A minibinder for an actinomycete response regulator

The starting design was a 75-residue minibinder that set a helix and part of a β-sheet against its target, a response regulator transcription factor from Actinomycetes. The target sequence used here may represent just one domain of that protein. All structures and outcomes were computed, with each effect on binding judged from a model of the complex and not from experiment.

Target sequence: MLDFRGKKALVIEDDDDIRGLLEIVLSQMGFSVTSLATGRAGLESARSARPDLITLDIGLPDINGVAVLRELRIFHDGKVVMLSARGRQGDIDSAMAAGADAYILKPFRAISLKEELAEIIRR

Starting binder sequence: QNKIKKVEATFTMTNKKTGETKTETKTFEADMKDIMKVLVENGFDFVQISGGDFTFQAKKDDDYNILVVLKREYV

Co-folded model of the target and the binder:
């Protein structure tokens, strides 16, 4: 059940354990995965690799994830999915207005994450 | 120097035939991501993150439903 072979994913997440989990989940979906712990590293990687999917945490240690998203959208038109514990509608609306394709709340279940990511990529 | 990371793994095995459940807890001095990789290599799939805990389930086992809950311990 490898749906996305040939596609590239970039994970930008500072929590080592969540970053490792996302590597596993996205690899199971068939993506070739790069994972990075900072917004700056993520921006550098996105410029060169041009990933088909980026999962982007808001609470990064160096740059707010929404600010990373705004910088990404200067040059990147691939799919960007935000991951956040911030569930206020205002936080969600701000990320979507900045160009996110979806906003997924933490905590999450594997089936929900995979379904949402698959839906985003297919469109 | 470097702090030792500990992971508490709780295995819950439910006998498919009888419904009887056994629970066993083990603690590992290891990174959570390395333990998760070993679980996947041994036929477990990620189920969820909840309350900071990572839940995995055995993909297939003829006799048991096996759940593993991994809990991070910061020292």
């Amino acid at each position: 059940m490898l749906d996305f072979r040939g596609k590239k994913a970039l994970v930008i997440e500072d929590d080592d354990d969540i970053r490792g989990l996302l590597e596993i989940v996205l690899s199971q979906m068939g993506f070739s995965v790069t994972s990075l712990a900072t917004g700056r590293a993520g921006l550098e990687s996105a410029r060169s690799a041009r990933p088909d999917l980026i999962t982007l945490d808001i609470g990064l240690p160096d740059i707010n994830g929404v600010a990373v998203l705004r910088e990404l959208r200067i040059f990147h038109d691939g799919k960007v999915v935000m991951l956040s514990a911030r569930g206020r509608q205002g936080d969600i609306d701000s990320a979507m207005a900045a160009g996110a394709d979806a906003y997924i709340l933490k905590p999450f279940r594997a089936i929900s994450l995979k379904e949402e990511l698959a839906e985003i990529i297919r469109r | 120097q470097n702090k030792i990371k500990k992971v508490e793994a709780t295995f819950t095995m439910t006998n498919k035939k009888t419904g009887e459940t056994k629970t066993e807890t083990k603690t590992f001095e290891a990174d959570m991501k390395d333990i998760m990789k070993v679980l996947v290599e041994n036929g477990f799939d990620f189920v969820q993150i909840s309350g900071g805990d990572f839940t995995f389930q055995a993909k297939k086992d003829d006799d048991y439903n096996i759940l593993v809950v991994l809990k991070r311990e910061y020292v």

The site had two parts. One was a helical stretch of the target running from D16 to Q28, preceded by the loop residue D15. The other comprised the loop residues P107, F108 and R109, leading into a helix at A110. The binder's first helix lay along the helical stretch, with M32 against target D17, K33 against G20, M36 against L21 and K37 against I24.

The binder's third strand ran beside the other part, where the backbones of V47 and I49 hydrogen-bonded to those of target A110 and F108, respectively. From this strand, F46 touched target L21, F108 and A110, Q48 rested on R109, and I49 met L21 and F108. On the fourth strand, binder F54 lay against target D17, I18 and L21, and on the fifth, R72 formed salt bridges with target D15 and D17. Each candidate below was made from the working design, meaning the best one up to that point, and was compared with it.

The first candidate, V47I, was predicted to bind about as well as the starting design. Both valine and isoleucine at this third-strand position kept the backbone hydrogen bond to target A110. Because that bond uses main-chain atoms, and both residues are β-branched and comfortable in a strand, the extra carbon probably had little to change. V47 stayed.

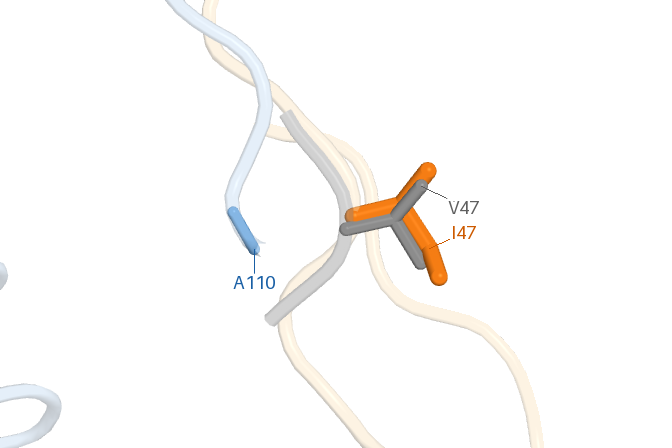
The V47I substitution beside target A110, with the old side chain in gray, the new one in orange and the target in blue. Here and below, any dashes link polar atoms that lie close in one sampled model; the text counts only contacts that most of the models share.

The Q48E substitution was expected to help. Glutamine in the third strand had rested against target R109, and glutamate kept that contact while adding a salt bridge to the arginine. The two side chains have nearly the same size and shape, so the negative charge was the likely source of the gain. Q48E entered the working design.

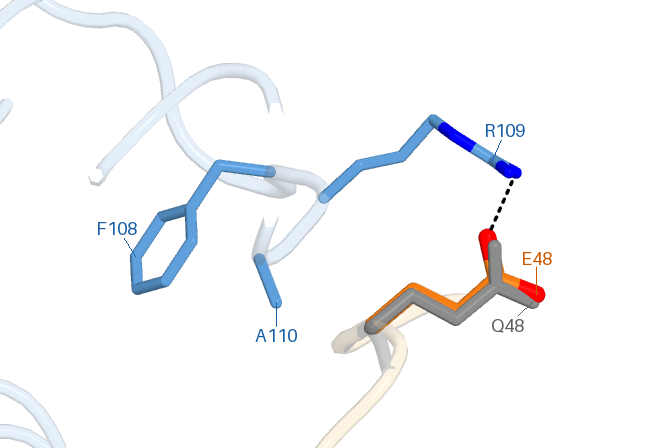
Q48E with target F108, R109 and A110.

With F46L, the binder was predicted to bind far worse. The phenylalanine had spanned target L21, F108 and A110, joining the two parts of the site. The leucine variant could not be placed reliably on the target, so its contacts were unknown. Leucine is hydrophobic but smaller and lacks a flat ring, and it may have been unable to fill that space. F46 was retained.

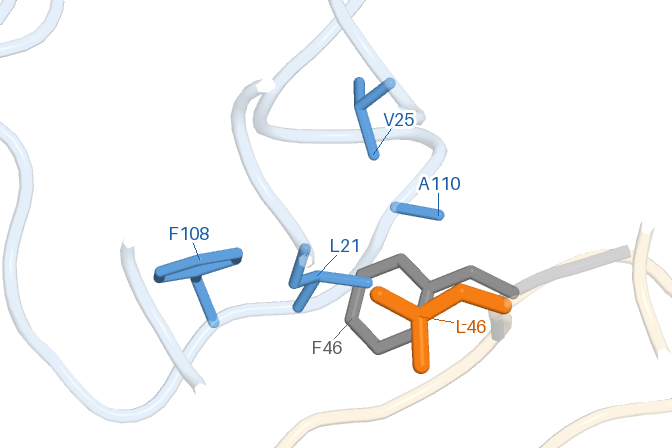
F46L laid onto the earlier design's pose, with target L21, V25, F108 and A110.

F54Y was expected to hurt badly. In the working design this fourth-strand phenylalanine lay against target D17 and L21, and tyrosine touched the same residues, so the contacts did not explain the loss. One possibility is that a snug, partly buried position had no room or hydrogen-bonding partner for the added hydroxyl. The substitution was dropped.

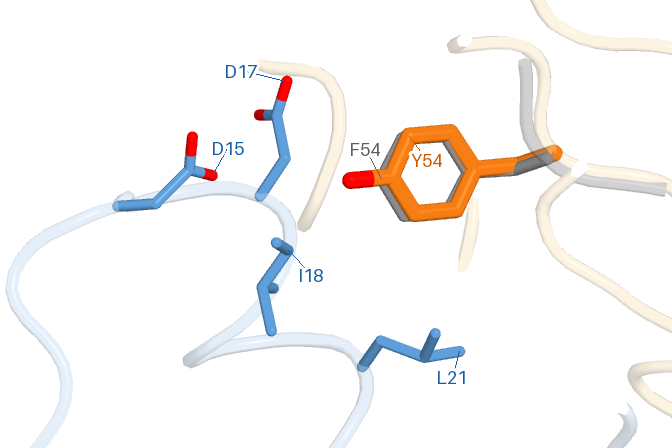
F54Y with target D15, D17, I18 and L21.

For E48G, the prediction was much worse binding. The glutamate's packing and salt bridge with target R109 disappeared, and glycine only grazed F108, R109 and A110. Glycine also makes a strand more flexible, which could have mattered here, between the binder residues that bonded to the target's backbone. E48 remained.

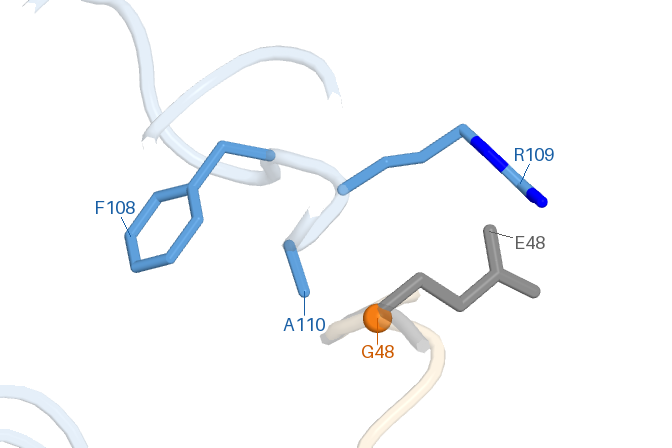
E48G with target F108, R109 and A110.

S50L made no appreciable difference to predicted binding. Serine, farther along the third strand, only brushed target P107, and the larger leucine did no more. A hydrophobic side chain generally pays off when it has a surface to bury itself against, and this one apparently found little. The working design kept S50.

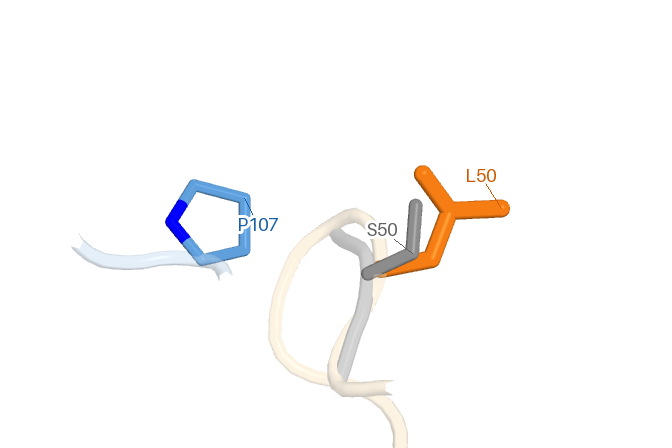
S50L near target P107.

The D31A candidate was predicted to bind much like the working design. Neither aspartate nor alanine, in the loop just before the binder's first helix, made a consistent contact with the target. Removing a negative charge near the acidic target D17 might have seemed useful, but no benefit emerged, and D31 was left in place.

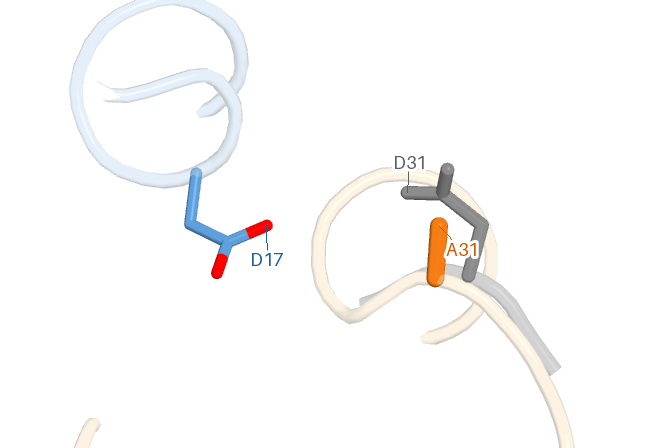
D31A near target D17.

M32H was expected to hurt severely. Methionine in the first helix had lain against target D17, whereas the histidine variant gave no trustworthy model of the complex. A flexible, nonpolar chain can mold itself around its neighbors, and a rigid, polar ring may have fitted poorly or disturbed the seating of the binder's helix. M32 was kept.

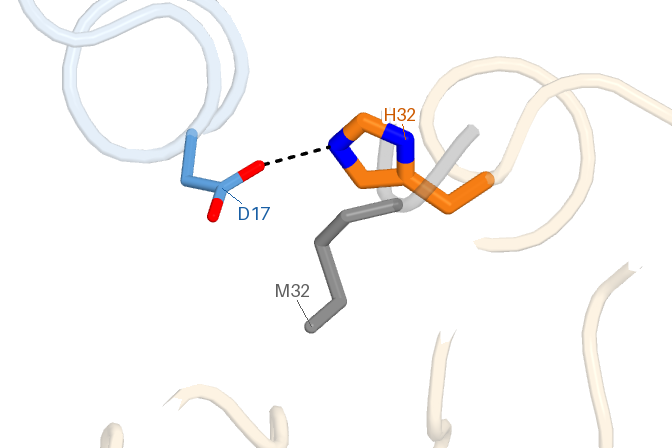
M32H with target D17.

One helical turn along, M36K was likewise predicted to bind far worse. The methionine had packed against target L21, and with lysine the binder's position became uncertain. Lysine is similarly long and flexible but ends in a charge, which would be costly to bury against a leucine. That mismatch was a plausible cause, and the candidate was set aside.

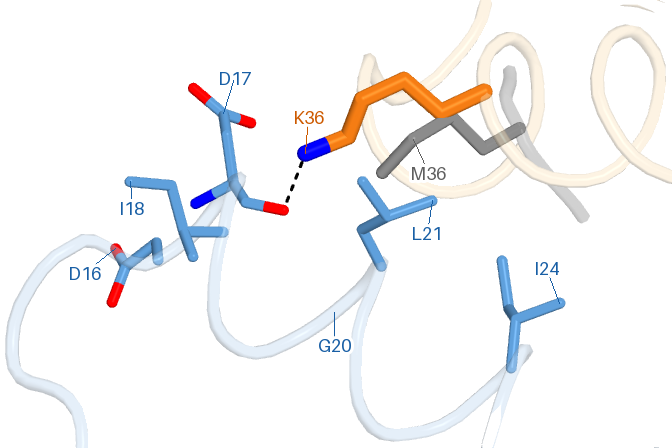
M36K with target D16, D17, I18, G20, L21 and I24.

The F46M substitution was expected to do substantial harm. In place of the ring's contacts with target L21, F108 and A110, there was no dependable binding arrangement to inspect. Since both leucine and methionine fared so poorly, hydrophobicity alone seemed insufficient, and the position probably needed the bulk and flat shape of phenylalanine. F46 again stayed.

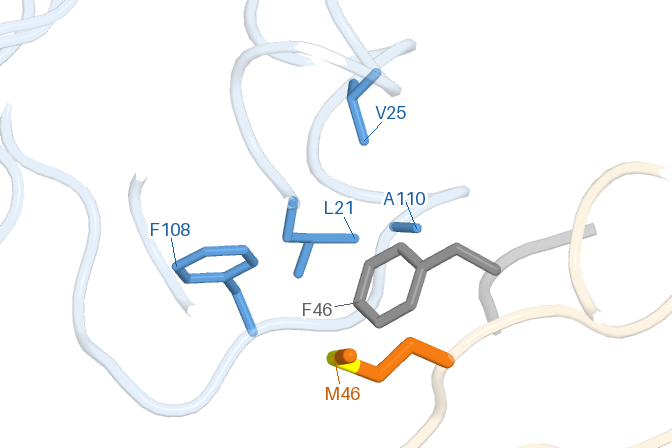
F46M with target L21, V25, F108 and A110.

Predicted binding was much worse with F54M. Methionine still touched target D17 and L21, as phenylalanine had, but binder R72 lost its salt bridge to target D15. The ring may have helped to hold the surrounding side chains in position. Together with the tyrosine result, this suggested a close fit that tolerated neither a hydroxyl on the ring nor a flexible substitute, and F54 was retained.

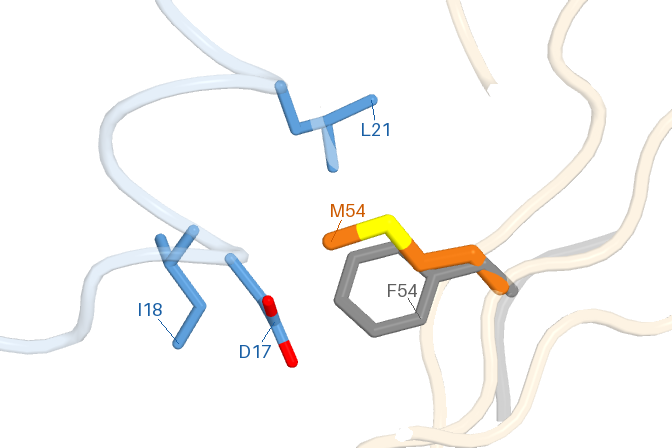
F54M with target D17, I18 and L21.

R72H was predicted to bind worse. From the fifth strand, arginine had formed salt bridges with target D15 and D17 and had also packed against D17. Histidine offered only a hydrogen bond to D17. Being shorter and mostly uncharged at neutral pH, it was presumably a poorer partner for this acidic patch. The working design kept R72.

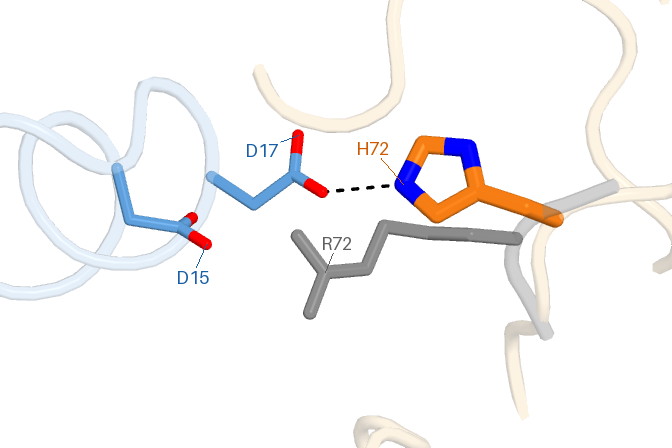
R72H with target D15 and D17.

F56L was expected to hurt a great deal. This fourth-strand phenylalanine had made only glancing contact with target L21, yet the leucine variant could not be positioned with confidence. So slight a contact did not account for the result. The ring may instead have supported the binder's own core or the neighboring residues that faced the target. F56 stayed.

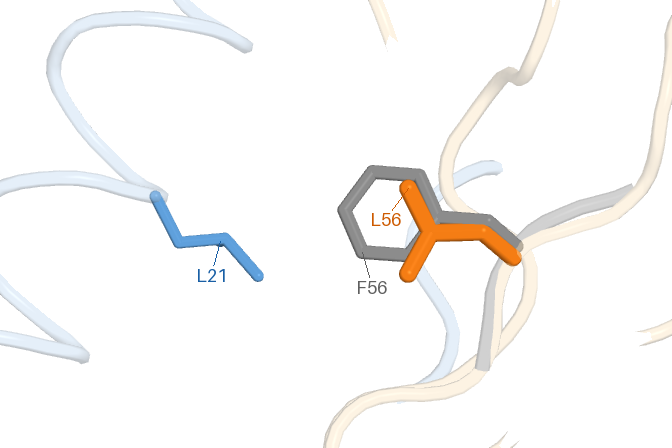
F56L near target L21.

The charge reversal K37E left predicted binding essentially unchanged. Glutamate in the first helix lay against target I24 just as lysine had, and binder M36 gained a contact with I24 as well. The contact at position 37 probably involved the carbon portion of either side chain, leaving the charged tip free in solvent. The substitution was not carried forward.

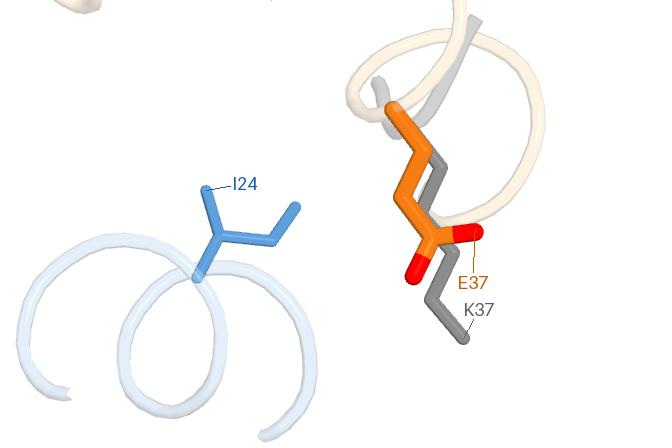
K37E with target I24.

The I49L candidate was predicted to bind better. In the working design, isoleucine touched target L21, P107 and F108. Leucine kept the F108 contact and the backbone hydrogen bond to it, but exchanged L21 and P107 for I18. The two residues are isomers, so the gain likely came from shape, with leucine's more distant branch point carrying its methyl groups toward I18. I49L joined Q48E in the working design.

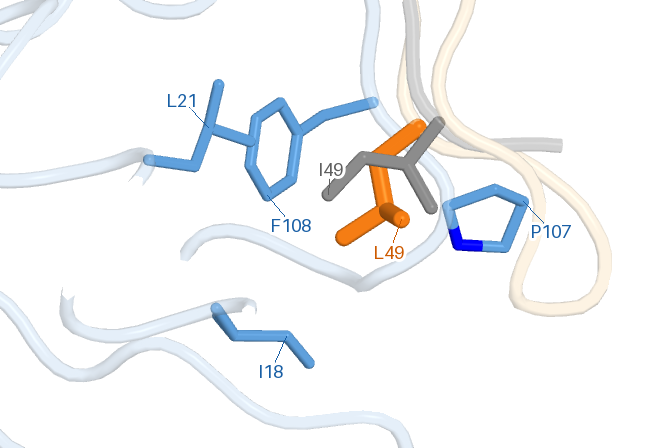
I49L with target I18, L21, P107 and F108.

K33R was expected to help. Lysine in the first helix had rested on target G20 and, in the working design, formed a salt bridge with E23. Arginine kept G20 and added packing against D16, but lost the salt bridge and came close to the positively charged target R19. Its broad guanidinium group may have covered the helix surface well enough to outweigh those costs, although the contacts alone did not settle the matter. K33R was carried forward.

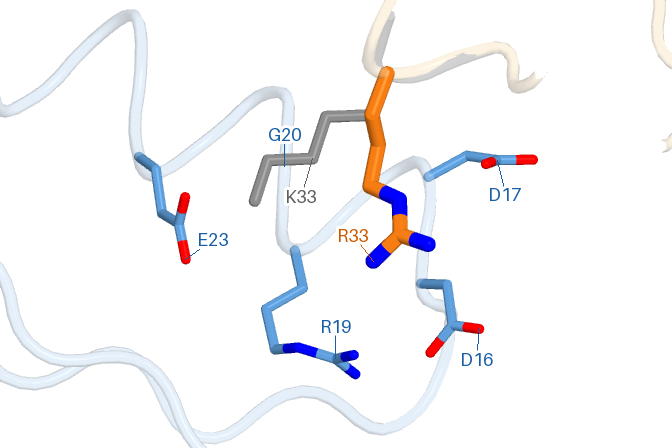
K33R with target D16, D17, R19, G20 and E23.

With E48V, the design was predicted to bind far worse. By this stage the glutamate still lay against target R109, though its salt bridge no longer appeared in the model. The valine variant had no reliable placement on the target. Valine favors strands, so backbone flexibility could not explain both this loss and the one with glycine. More likely, the position needed a long, polar side chain to lie along the arginine, and E48 was kept.

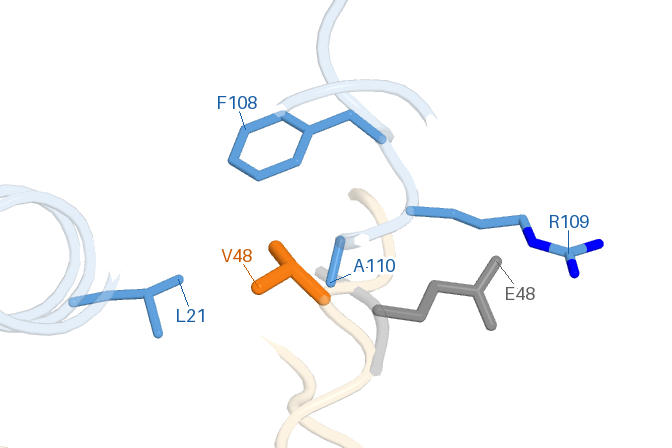
E48V laid onto the earlier design's pose, with target L21, F108, R109 and A110.

K5R was expected neither to help nor to hurt. Lysine in the first strand had no consistent contact with the target, whereas arginine formed a salt bridge with target D17, and binder K3 gained one with target D16. Exposed charge pairs must compete with water and often contribute little, which may be why these brought no advantage. K5 remained.

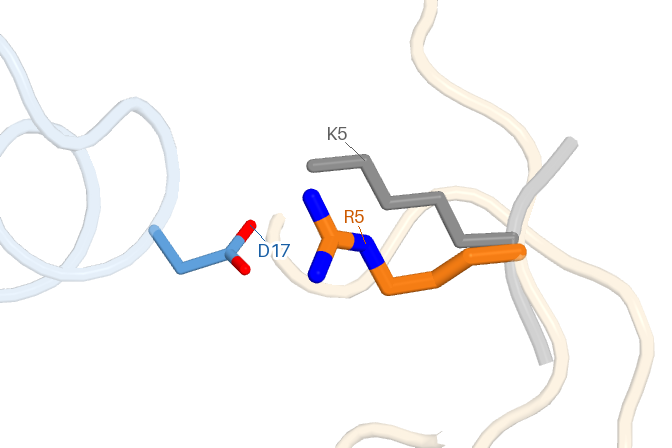
K5R with target D17.

The best design overall carried K33R/Q48E/I49L. It was predicted to bind far better than the starting design, and its interface was modelled with confidence.

Final binder sequence: QNKIKKVEATFTMTNKKTGETKTETKTFEADMRDIMKVLVENGFDFVELSGGDFTFQAKKDDDYNILVVLKREYV

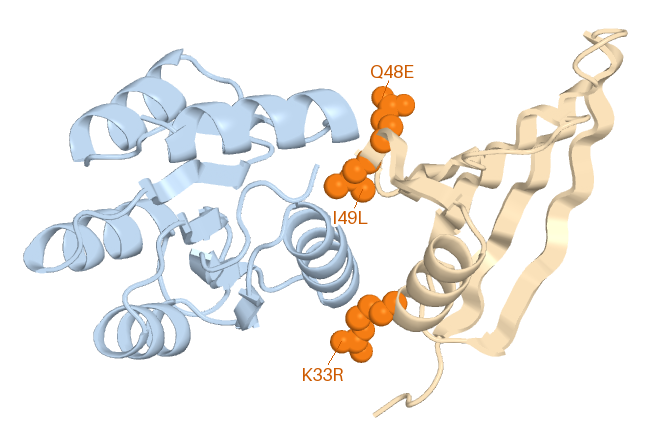
The whole final complex, with the target in pale blue, the binder in pale orange and the side chains that differ from the start as orange spheres.

Taken together, the predictions favored a closely fitted hydrophobic center over target I18, L21, V25, F108 and A110. On the binder, that meant phenylalanine at 46 and 54, leucine at 49 and methionine at 36, with M32 against target D17 and F56 probably in a supporting role. The backbones of binder residues 47 and 49 held the third strand to target A110 and F108. Around this center, the preferred side chains were long and charged: glutamate at 48 along target R109, arginine at 72 facing D15 and D17, and arginine at 33 over D16 and G20.

The changes to avoid, by the same predictions, were trading the rings at 46, 54 or 56 for aliphatic chains, adding a hydroxyl at 54, putting polar or charged residues in place of M32 or M36, and shortening the side chain at 48 or 72. The substitutions tried at binder positions 5, 31, 37, 47 and 50 made little difference. The models favored side chains that matched the shape of the central surface, and an extra salt bridge at the rim was no guarantee of better predicted binding.